# Editing a nanobody against an archaeal HIT domain-containing protein

The target is a HIT domain-containing protein from Archaea: MTECTFCELIKRKANVLFENEKISLMLSPEPATPGHLIILPKKHATILEQVPDYTVKEMFIHANKASTALFETLGAQGTNILIQNGEPSGQRHNHVMLHIIPRFENDKLNLGWQPKKISEDEMSTVELKIKQETGAVGSFEKEKEKPIEITKPKEITKEDYRVKHLKRIP

The starting nanobody, numbered sequentially along its chain, is: QVQLQESGGGLVQPGGSLRLSCIASGRTFSILAMGWFRQVPGKERTFVSGIFAVGDPKYYVNSVKGRFTISRDRAKNTVYLQMNSLKPEDTAVYYCAAFDIEDFRRYWGQGTQVTVSS

Predicted starting complex, target first:
Amino acid sequence: MTECTFCELIKRKANVLFENEKISLMLSPEPATPGHLIILPKKHATILEQVPDYTVKEMFIHANKASTALFETLGAQGTNILIQNGEPSGQRHNHVMLHIIPRFENDKLNLGWQPKKISEDEMSTVELKIKQETGAVGSFEKEKEKPIEITKPKEITKEDYRVKHLKRIP
Amino acid sequence: QVQLQESGGGLVQPGGSLRLSCIASGRTFSILAMGWFRQVPGKERTFVSGIFAVGDPKYYVNSVKGRFTISRDRAKNTVYLQMNSLKPEDTAVYYCAAFDIEDFRRYWGQGTQVTVSS
Repeated sequence: MTECTFCELIKRKANVLFENEKISLMLSPEPATPGHLIILPKKHATILEQVPDYTVKEMFIHANKASTALFETLGAQGTNILIQNGEPSGQRHNHVMLHIIPRFENDKLNLGWQPKKISEDEMSTVELKIKQETGAVGSFEKEKEKPIEITKPKEITKEDYRVKHLKRIP
Repeated sequence: QVQLQESGGGLVQPGGSLRLSCIASGRTFSILAMGWFRQVPGKERTFVSGIFAVGDPKYYVNSVKGRFTISRDRAKNTVYLQMNSLKPEDTAVYYCAAFDIEDFRRYWGQGTQVTVSS
């Protein structure tokens, strides 16, 4: 008995600005600032890891287009483009969405953080751990012709996530 | 492609009103947003007001808030700018802009002159 509000919004085409077979771009029903947009996969998925690579690509291409329109045509002074995966990141609904948030001087939204100081020893330890995990993933994929000890199926999405918001001037 | 035609400019006294219109033609179904910009000779075009093709959010530069109102008529593919309480500093060429999500481009109209003077 899944009652996903956003699946229903997609079906009803509520506040939809663009859609194709894979995605829907709409005005957020819970905006952080006026004109807050969201892009959702049409096929229900809870977090970005569950979304097929082709659909992730479409989401980010259109997020960049939407951000550009906010700058060039609607007078936004900045944009935040973000995804929240899991409750600790602020995810509030079980349908993954890509947020495009227009920013204006004095808009009272605070998405900043207080930098934490990390010792050189802690930094080196974290770096080594990350390198070990990355190496294991690469080794796993490189050895994929070996039969069946697959326990870590995550690496198929890496290249498709390198979409970044850039400053834009009208 | 997308073609834009502005109209409604003219000469008006301070405190007066004008209504600008912008009619879009061509590939209008993929327009995400429309807006108004203005340009004083020798200066860059600057944002005045904008609106999404669908939905309620409307945008205004601070200097025109409360005096200018943007609206649209989707059936006519037309965006309007109602300009009230006009001041001499509102004198400019007003340009309509539209952003097309299919080709990732902003299109411009030819502009309409607004002159506010005694």

All structures and outcomes are computed rather than measured, with each change in binding reflecting how a structure prediction model rates that variant's interface.

## R106→T

R106→T, in CDR3, is disfavored by the calculation. Arginine lies against target E72 and hydrogen-bonds to its backbone. Threonine also touches and hydrogen-bonds to E72, but the pose shifts and contacts change across all three binder loops, so the cost may lie in that rearrangement. The starting design remains the incumbent.

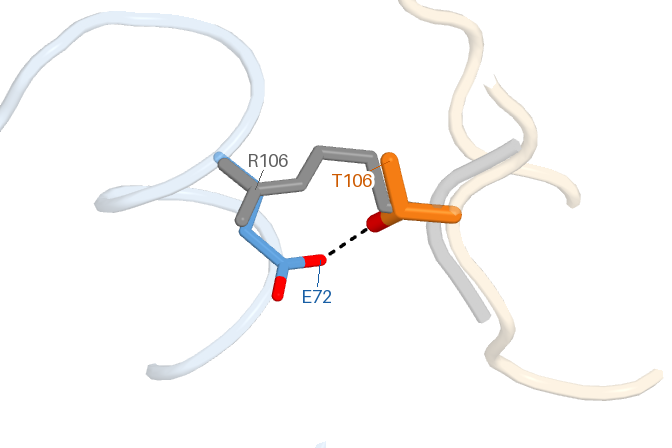
R106→T beside target E72, with the old binder laid onto the new pose; close-ups show the old side chain gray, the new orange and target residues blue. These views use one predicted model apiece and draw its polar contacts as dashes; the text follows the consensus of the predictions, so the two can differ.

## P57→F

P57→F, in CDR2, leaves predicted binding essentially unchanged. Phenylalanine keeps proline's contacts with target L27 and G35 and adds P34. The extra contact brings no evident benefit, and proline stays.

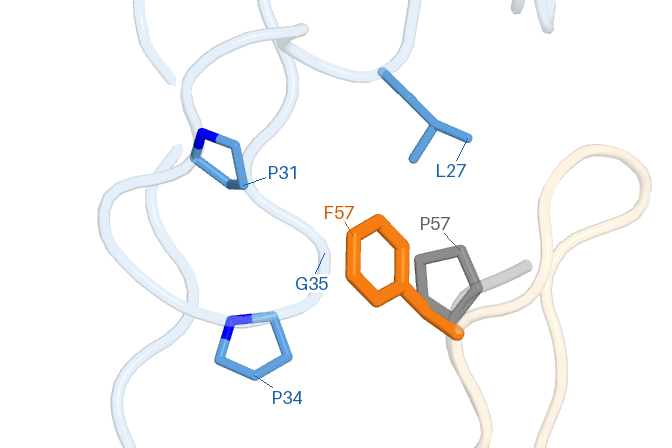
P57→F with target L27, P31, P34 and G35.

## G35→L

The binder's CDR1 edit G35→L is predicted to diminish binding sharply. Glycine only grazes target T73, and with leucine the nanobody cannot be placed reliably. There is probably too little room here for a bulky side chain.

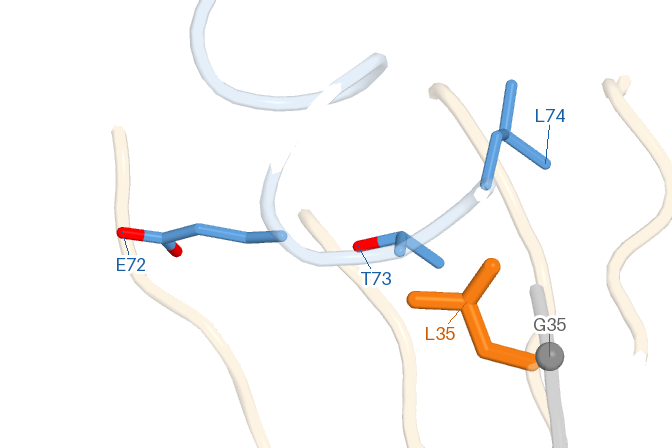
Binder G35→L, laid onto the earlier pose, with target E72, T73 and L74.

## G50→L

The calculation strongly disfavors G50→L in CDR2. Glycine sits just within reach of target T73 and L74, whereas the leucine candidate has no dependable binding mode. Glycine's lack of a side chain may be what lets this target helix approach.

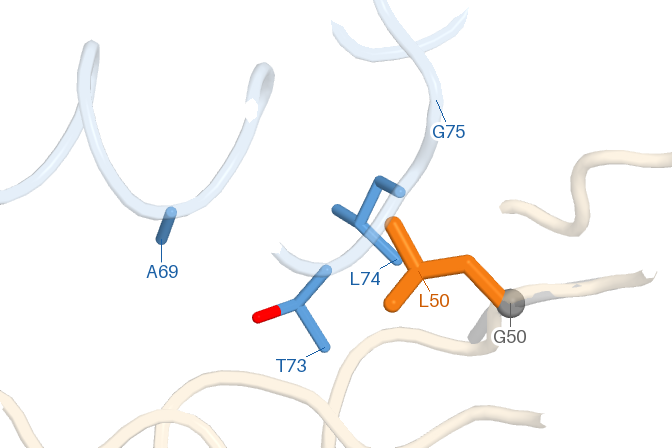
G50→L, laid onto the earlier pose, with target A69, T73, L74 and G75.

## F52→L/K58→T

Together, the CDR2 edits F52→L/K58→T are expected to enhance affinity, and this candidate becomes the incumbent. Phenylalanine touches target L17, L27, G35, L37, L70 and L74, while leucine retains only L74. Neither lysine nor threonine at binder position 58 makes a lasting contact. The smaller side chain might fit the leucine-rich patch more comfortably, but the contacts do not explain the gain, and neither edit can be credited alone.

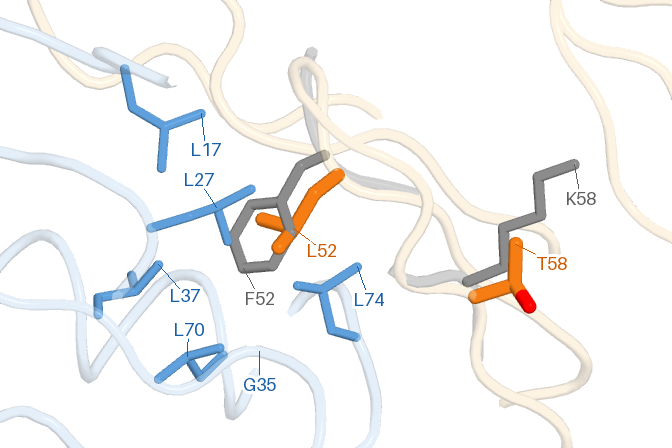
F52→L/K58→T with target L17, L27, G35, L37, L70 and L74.

## F99→Y

F99→Y, in CDR3, is expected to reduce affinity. Tyrosine preserves the ring's contacts with target T68 and A69, adds T73 and hydrogen-bonds to the backbone of K65. That bond may not repay the cost of stripping water from the hydroxyl, and phenylalanine is retained.

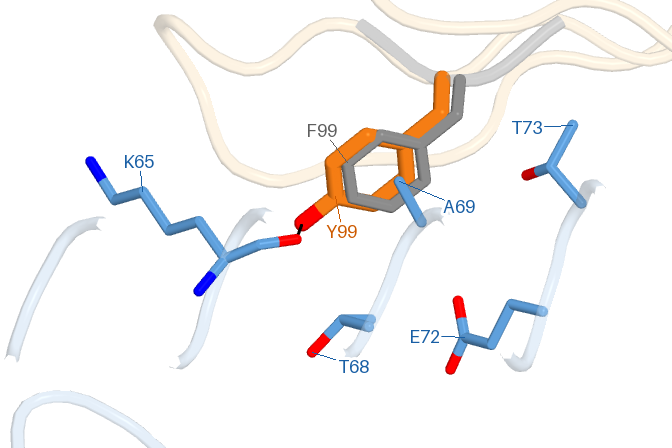
F99→Y with target K65, T68, A69, E72 and T73.

## A33→I/F99→L

A33→I/F99→L is heavily disfavored by the calculation. In the incumbent, A33 of CDR1 rests against target T73 and L74, and F99 against target T68 and A69. Enlarging the first while removing the aromatic ring of the second leaves no credible complex, though this candidate cannot separate the two effects.

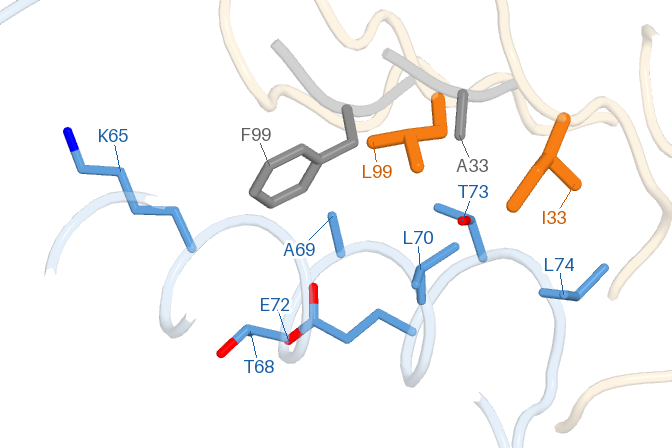
A33→I/F99→L with target residues including T68, A69, T73 and L74.

## L52→M

L52→M is predicted to diminish binding. Methionine keeps the contact with target L74 and extends to L37, as the original phenylalanine does. Reaching further into this hydrophobic patch seems to offer no advantage in itself, and a flexible chain may cost more to immobilize. Leucine stays.

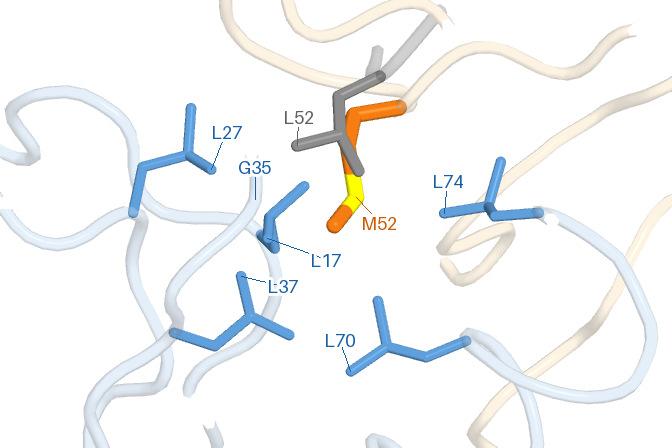
L52→M with target residues including L37, L70 and L74.

## G55→K/Y59→E

The CDR2 pair G55→K/Y59→E is expected to reduce affinity greatly. Binder G55 merely brushes target L27, but Y59 hydrogen-bonds to the backbone of target P34 and lies against target P34, L74 and F104. The candidate finds no reliable placement. Putting a carboxylate in this nonpolar site is a plausible cause, although the lysine may contribute.

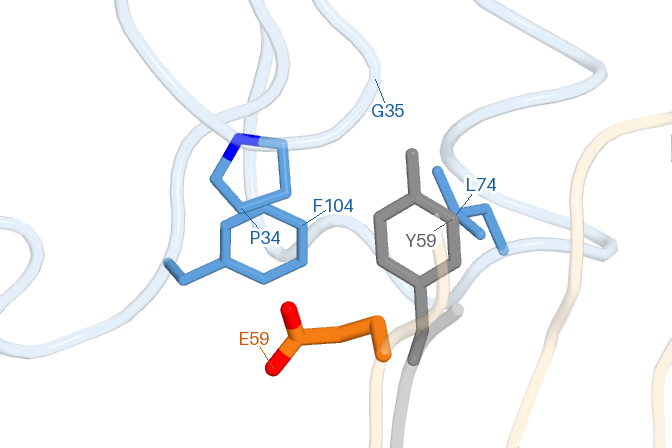
Y59→E with target P34, G35, L74 and F104.

## G50→E

G50→E is predicted to diminish binding severely. Glycine's light contact with target T73 and L74 again gives way to an uncertain pose. Because nonpolar leucine and charged glutamate fare alike, size is the likelier problem.

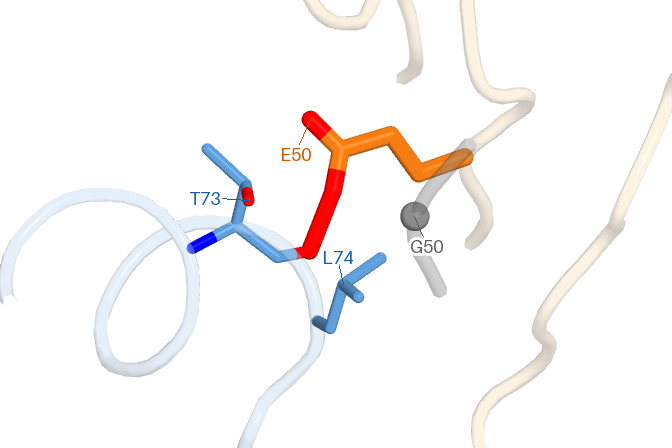
G50→E with target T73 and L74.

## F99→L

On its own, F99→L is strongly disfavored by the calculation. Without the ring that covers target T68 and A69, no convincing complex emerges, suggesting that this helix face prefers a flat aromatic partner. This edit could account for the result of A33→I/F99→L, so the effect of A33→I remains unknown.

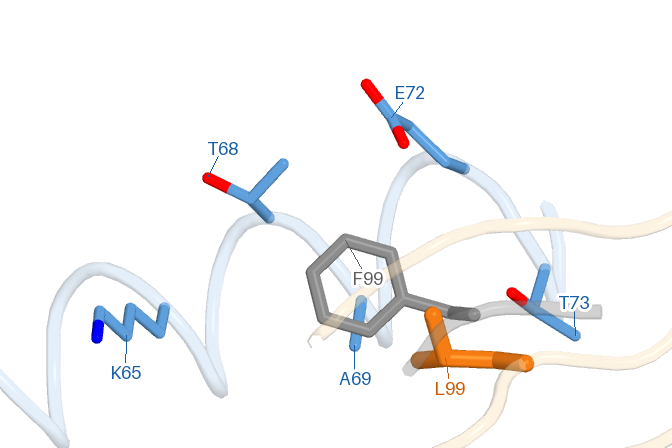
F99→L with target K65, T68, A69, E72 and T73.

## S30→N

S30→N, in CDR1, is predicted to boost binding and joins F52→L/K58→T in the incumbent. Serine has no persistent target contact, while asparagine just reaches target F18. Elsewhere, binder V54 gains target L27, and binder Y59 loses its packing against target P34. These small adjustments offer no clear explanation for the gain.

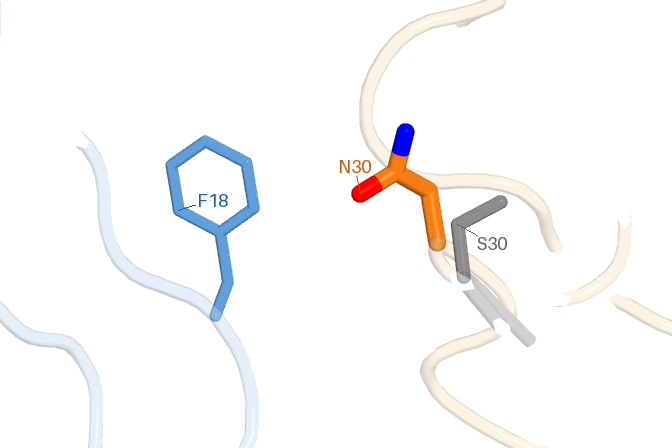
S30→N with target F18.

## A97→I/I101→V

The CDR3 edits A97→I/I101→V are expected to reduce affinity substantially. Isoleucine at 97 firms up a marginal contact with target T73. At 101, however, isoleucine's contacts with target F18, H62 and K65 dwindle to valine's faint touch on L17 and F18. Binder F37, P57 and E102 also lose contacts, while binder Y59 and F104 gain some. Valine may be too short for its site, or the larger residue at 97 may displace its neighbors.

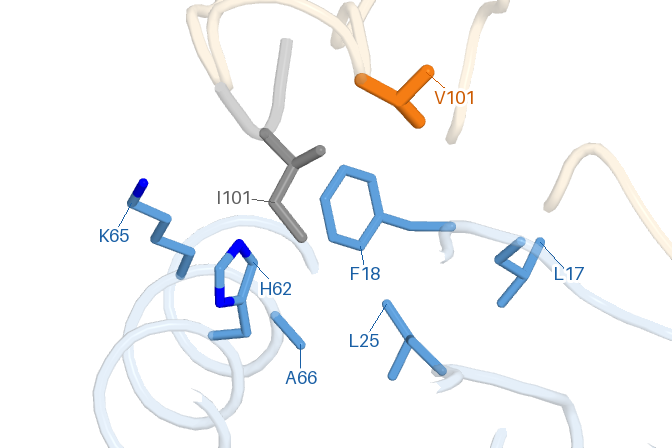
I101→V with target residues including L17, F18, H62 and K65.

## A53→F

The calculation disfavors A53→F, in CDR2, by a wide margin. Alanine skims target L17, but phenylalanine finds no stable partner. Binder P57 and E102 lose target G35 and F18, respectively, while binder F104 gains target N64. The ring appears to disturb the interface without adding to it.

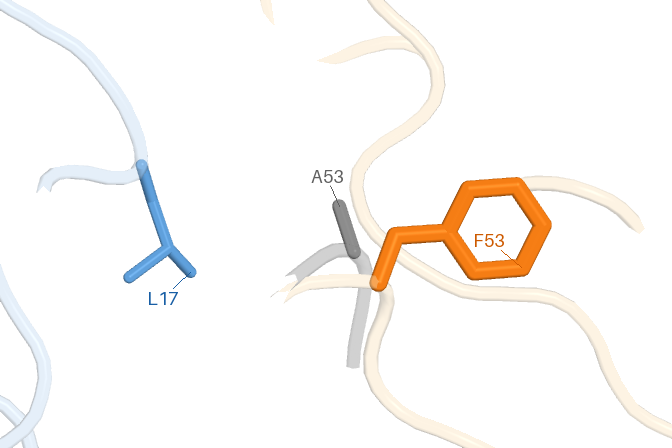
A53→F with target L17.

## F104→N

The binder's CDR3 edit F104→N is favored by the calculation and is carried forward. Phenylalanine touches target K65, T68 and Y161, whereas asparagine keeps only K65. A small polar amide may suit the neighborhood of a lysine and a threonine better than a large hydrophobic ring, although no new hydrogen bond appears.

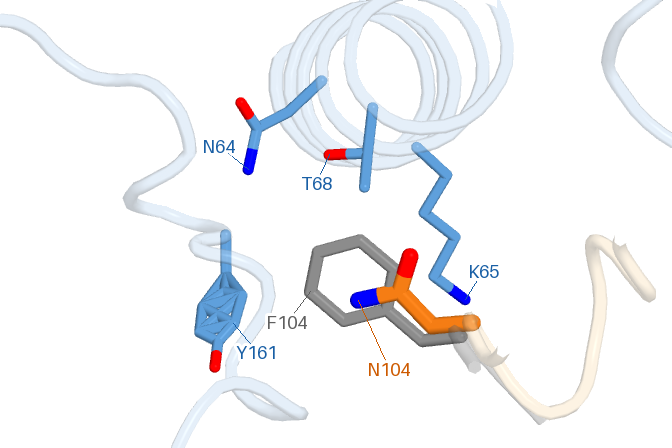
Binder F104→N with target N64, K65, T68 and Y161.

## L52→R/V54→Y

L52→R/V54→Y is predicted to diminish binding drastically. In the incumbent's CDR2, L52 meets target L74 and V54 meets target N15, L17 and L27, but the candidate cannot be positioned with confidence. A charge among leucines, crowding by tyrosine, or both could be responsible.

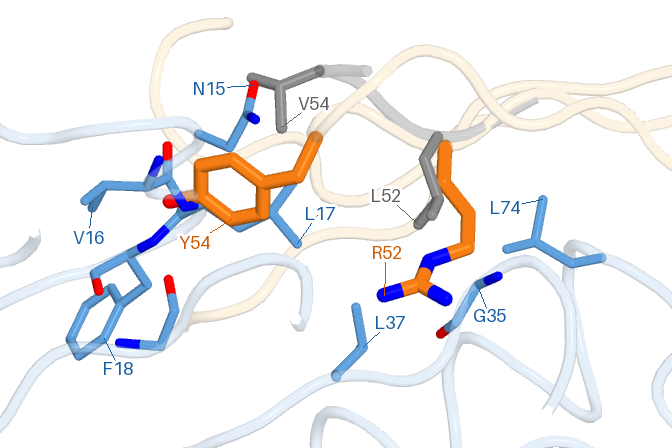
L52→R/V54→Y, laid onto the earlier pose, with target residues including N15, L17, L37 and L74.

## L52→G/F99→Y

L52→G/F99→Y is expected to reduce affinity steeply. The incumbent's L52 contacts target L74, and its F99 contacts target T68, A69 and T73. With both replaced, no trustworthy pose remains. Tyrosine alone is less damaging in an earlier incumbent, which suggests that losing the leucine side chain adds to the harm.

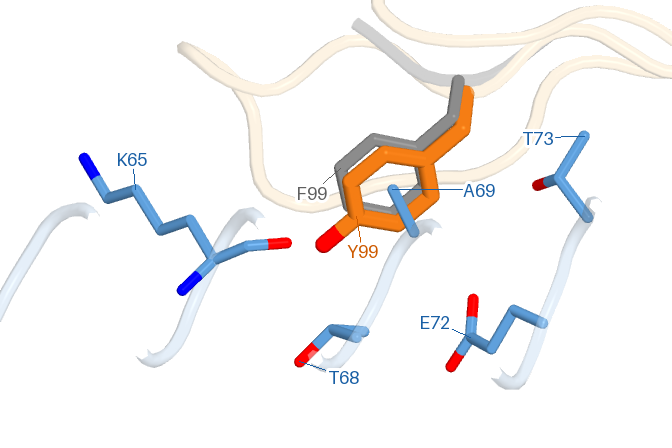
F99→Y, laid onto the earlier pose, with target K65, T68, A69, E72 and T73.

## The final design and what the target prefers

The best design carries S30→N/F52→L/K58→T/F104→N. The calculation strongly favors it over the start and models its interface with confidence.

Its sequence is: QVQLQESGGGLVQPGGSLRLSCIASGRTFNILAMGWFRQVPGKERTFVSGILAVGDPTYYVNSVKGRFTISRDRAKNTVYLQMNSLKPEDTAVYYCAAFDIEDNRRYWGQGTQVTVSS

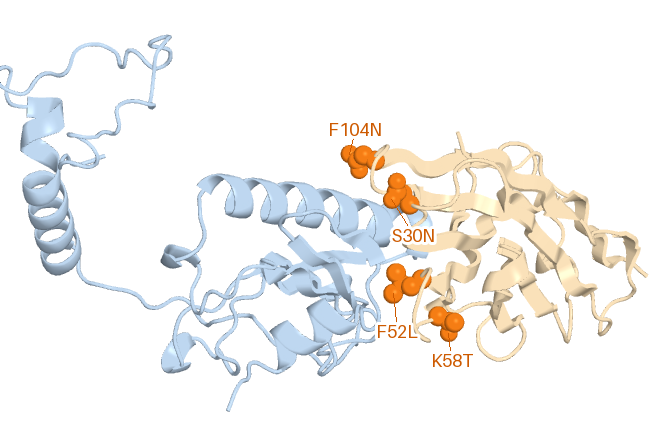
The final complex, with the target pale blue, the binder pale orange and side chains that differ from the start as orange spheres.

The predictions favor a largely nonpolar grip on the target's helical stretch from H62 to L74, supplied by binder A33, F37, F47, L52, F99 and I101. Alongside it, binder L32, V54 and P57 cover the target strand residues L17 and L27, and binder E102 joins I101 at target F18. Binder Y59 and R106 add hydrogen bonds to the target backbone at P34 and E72, respectively.

Among the binder side chains tried, the calculation prefers phenylalanine at 99, compact hydrophobic leucine at 52, arginine at 106 and polar asparagine at 30 and 104. Position 57 accepts either proline or phenylalanine. Threonine at 58, tyrosine at 59 and isoleucine at 101 also belong to the favored design, though the evidence for them comes from paired edits.

The predictions argue against bulk at binder G35, G50 and A53 and, less certainly, against charge at 52 or 59. They also discourage adding contacts for their own sake, since several candidates gain a contact without benefit, while the favored design has smaller side chains at 52 and 104 that touch less of the target.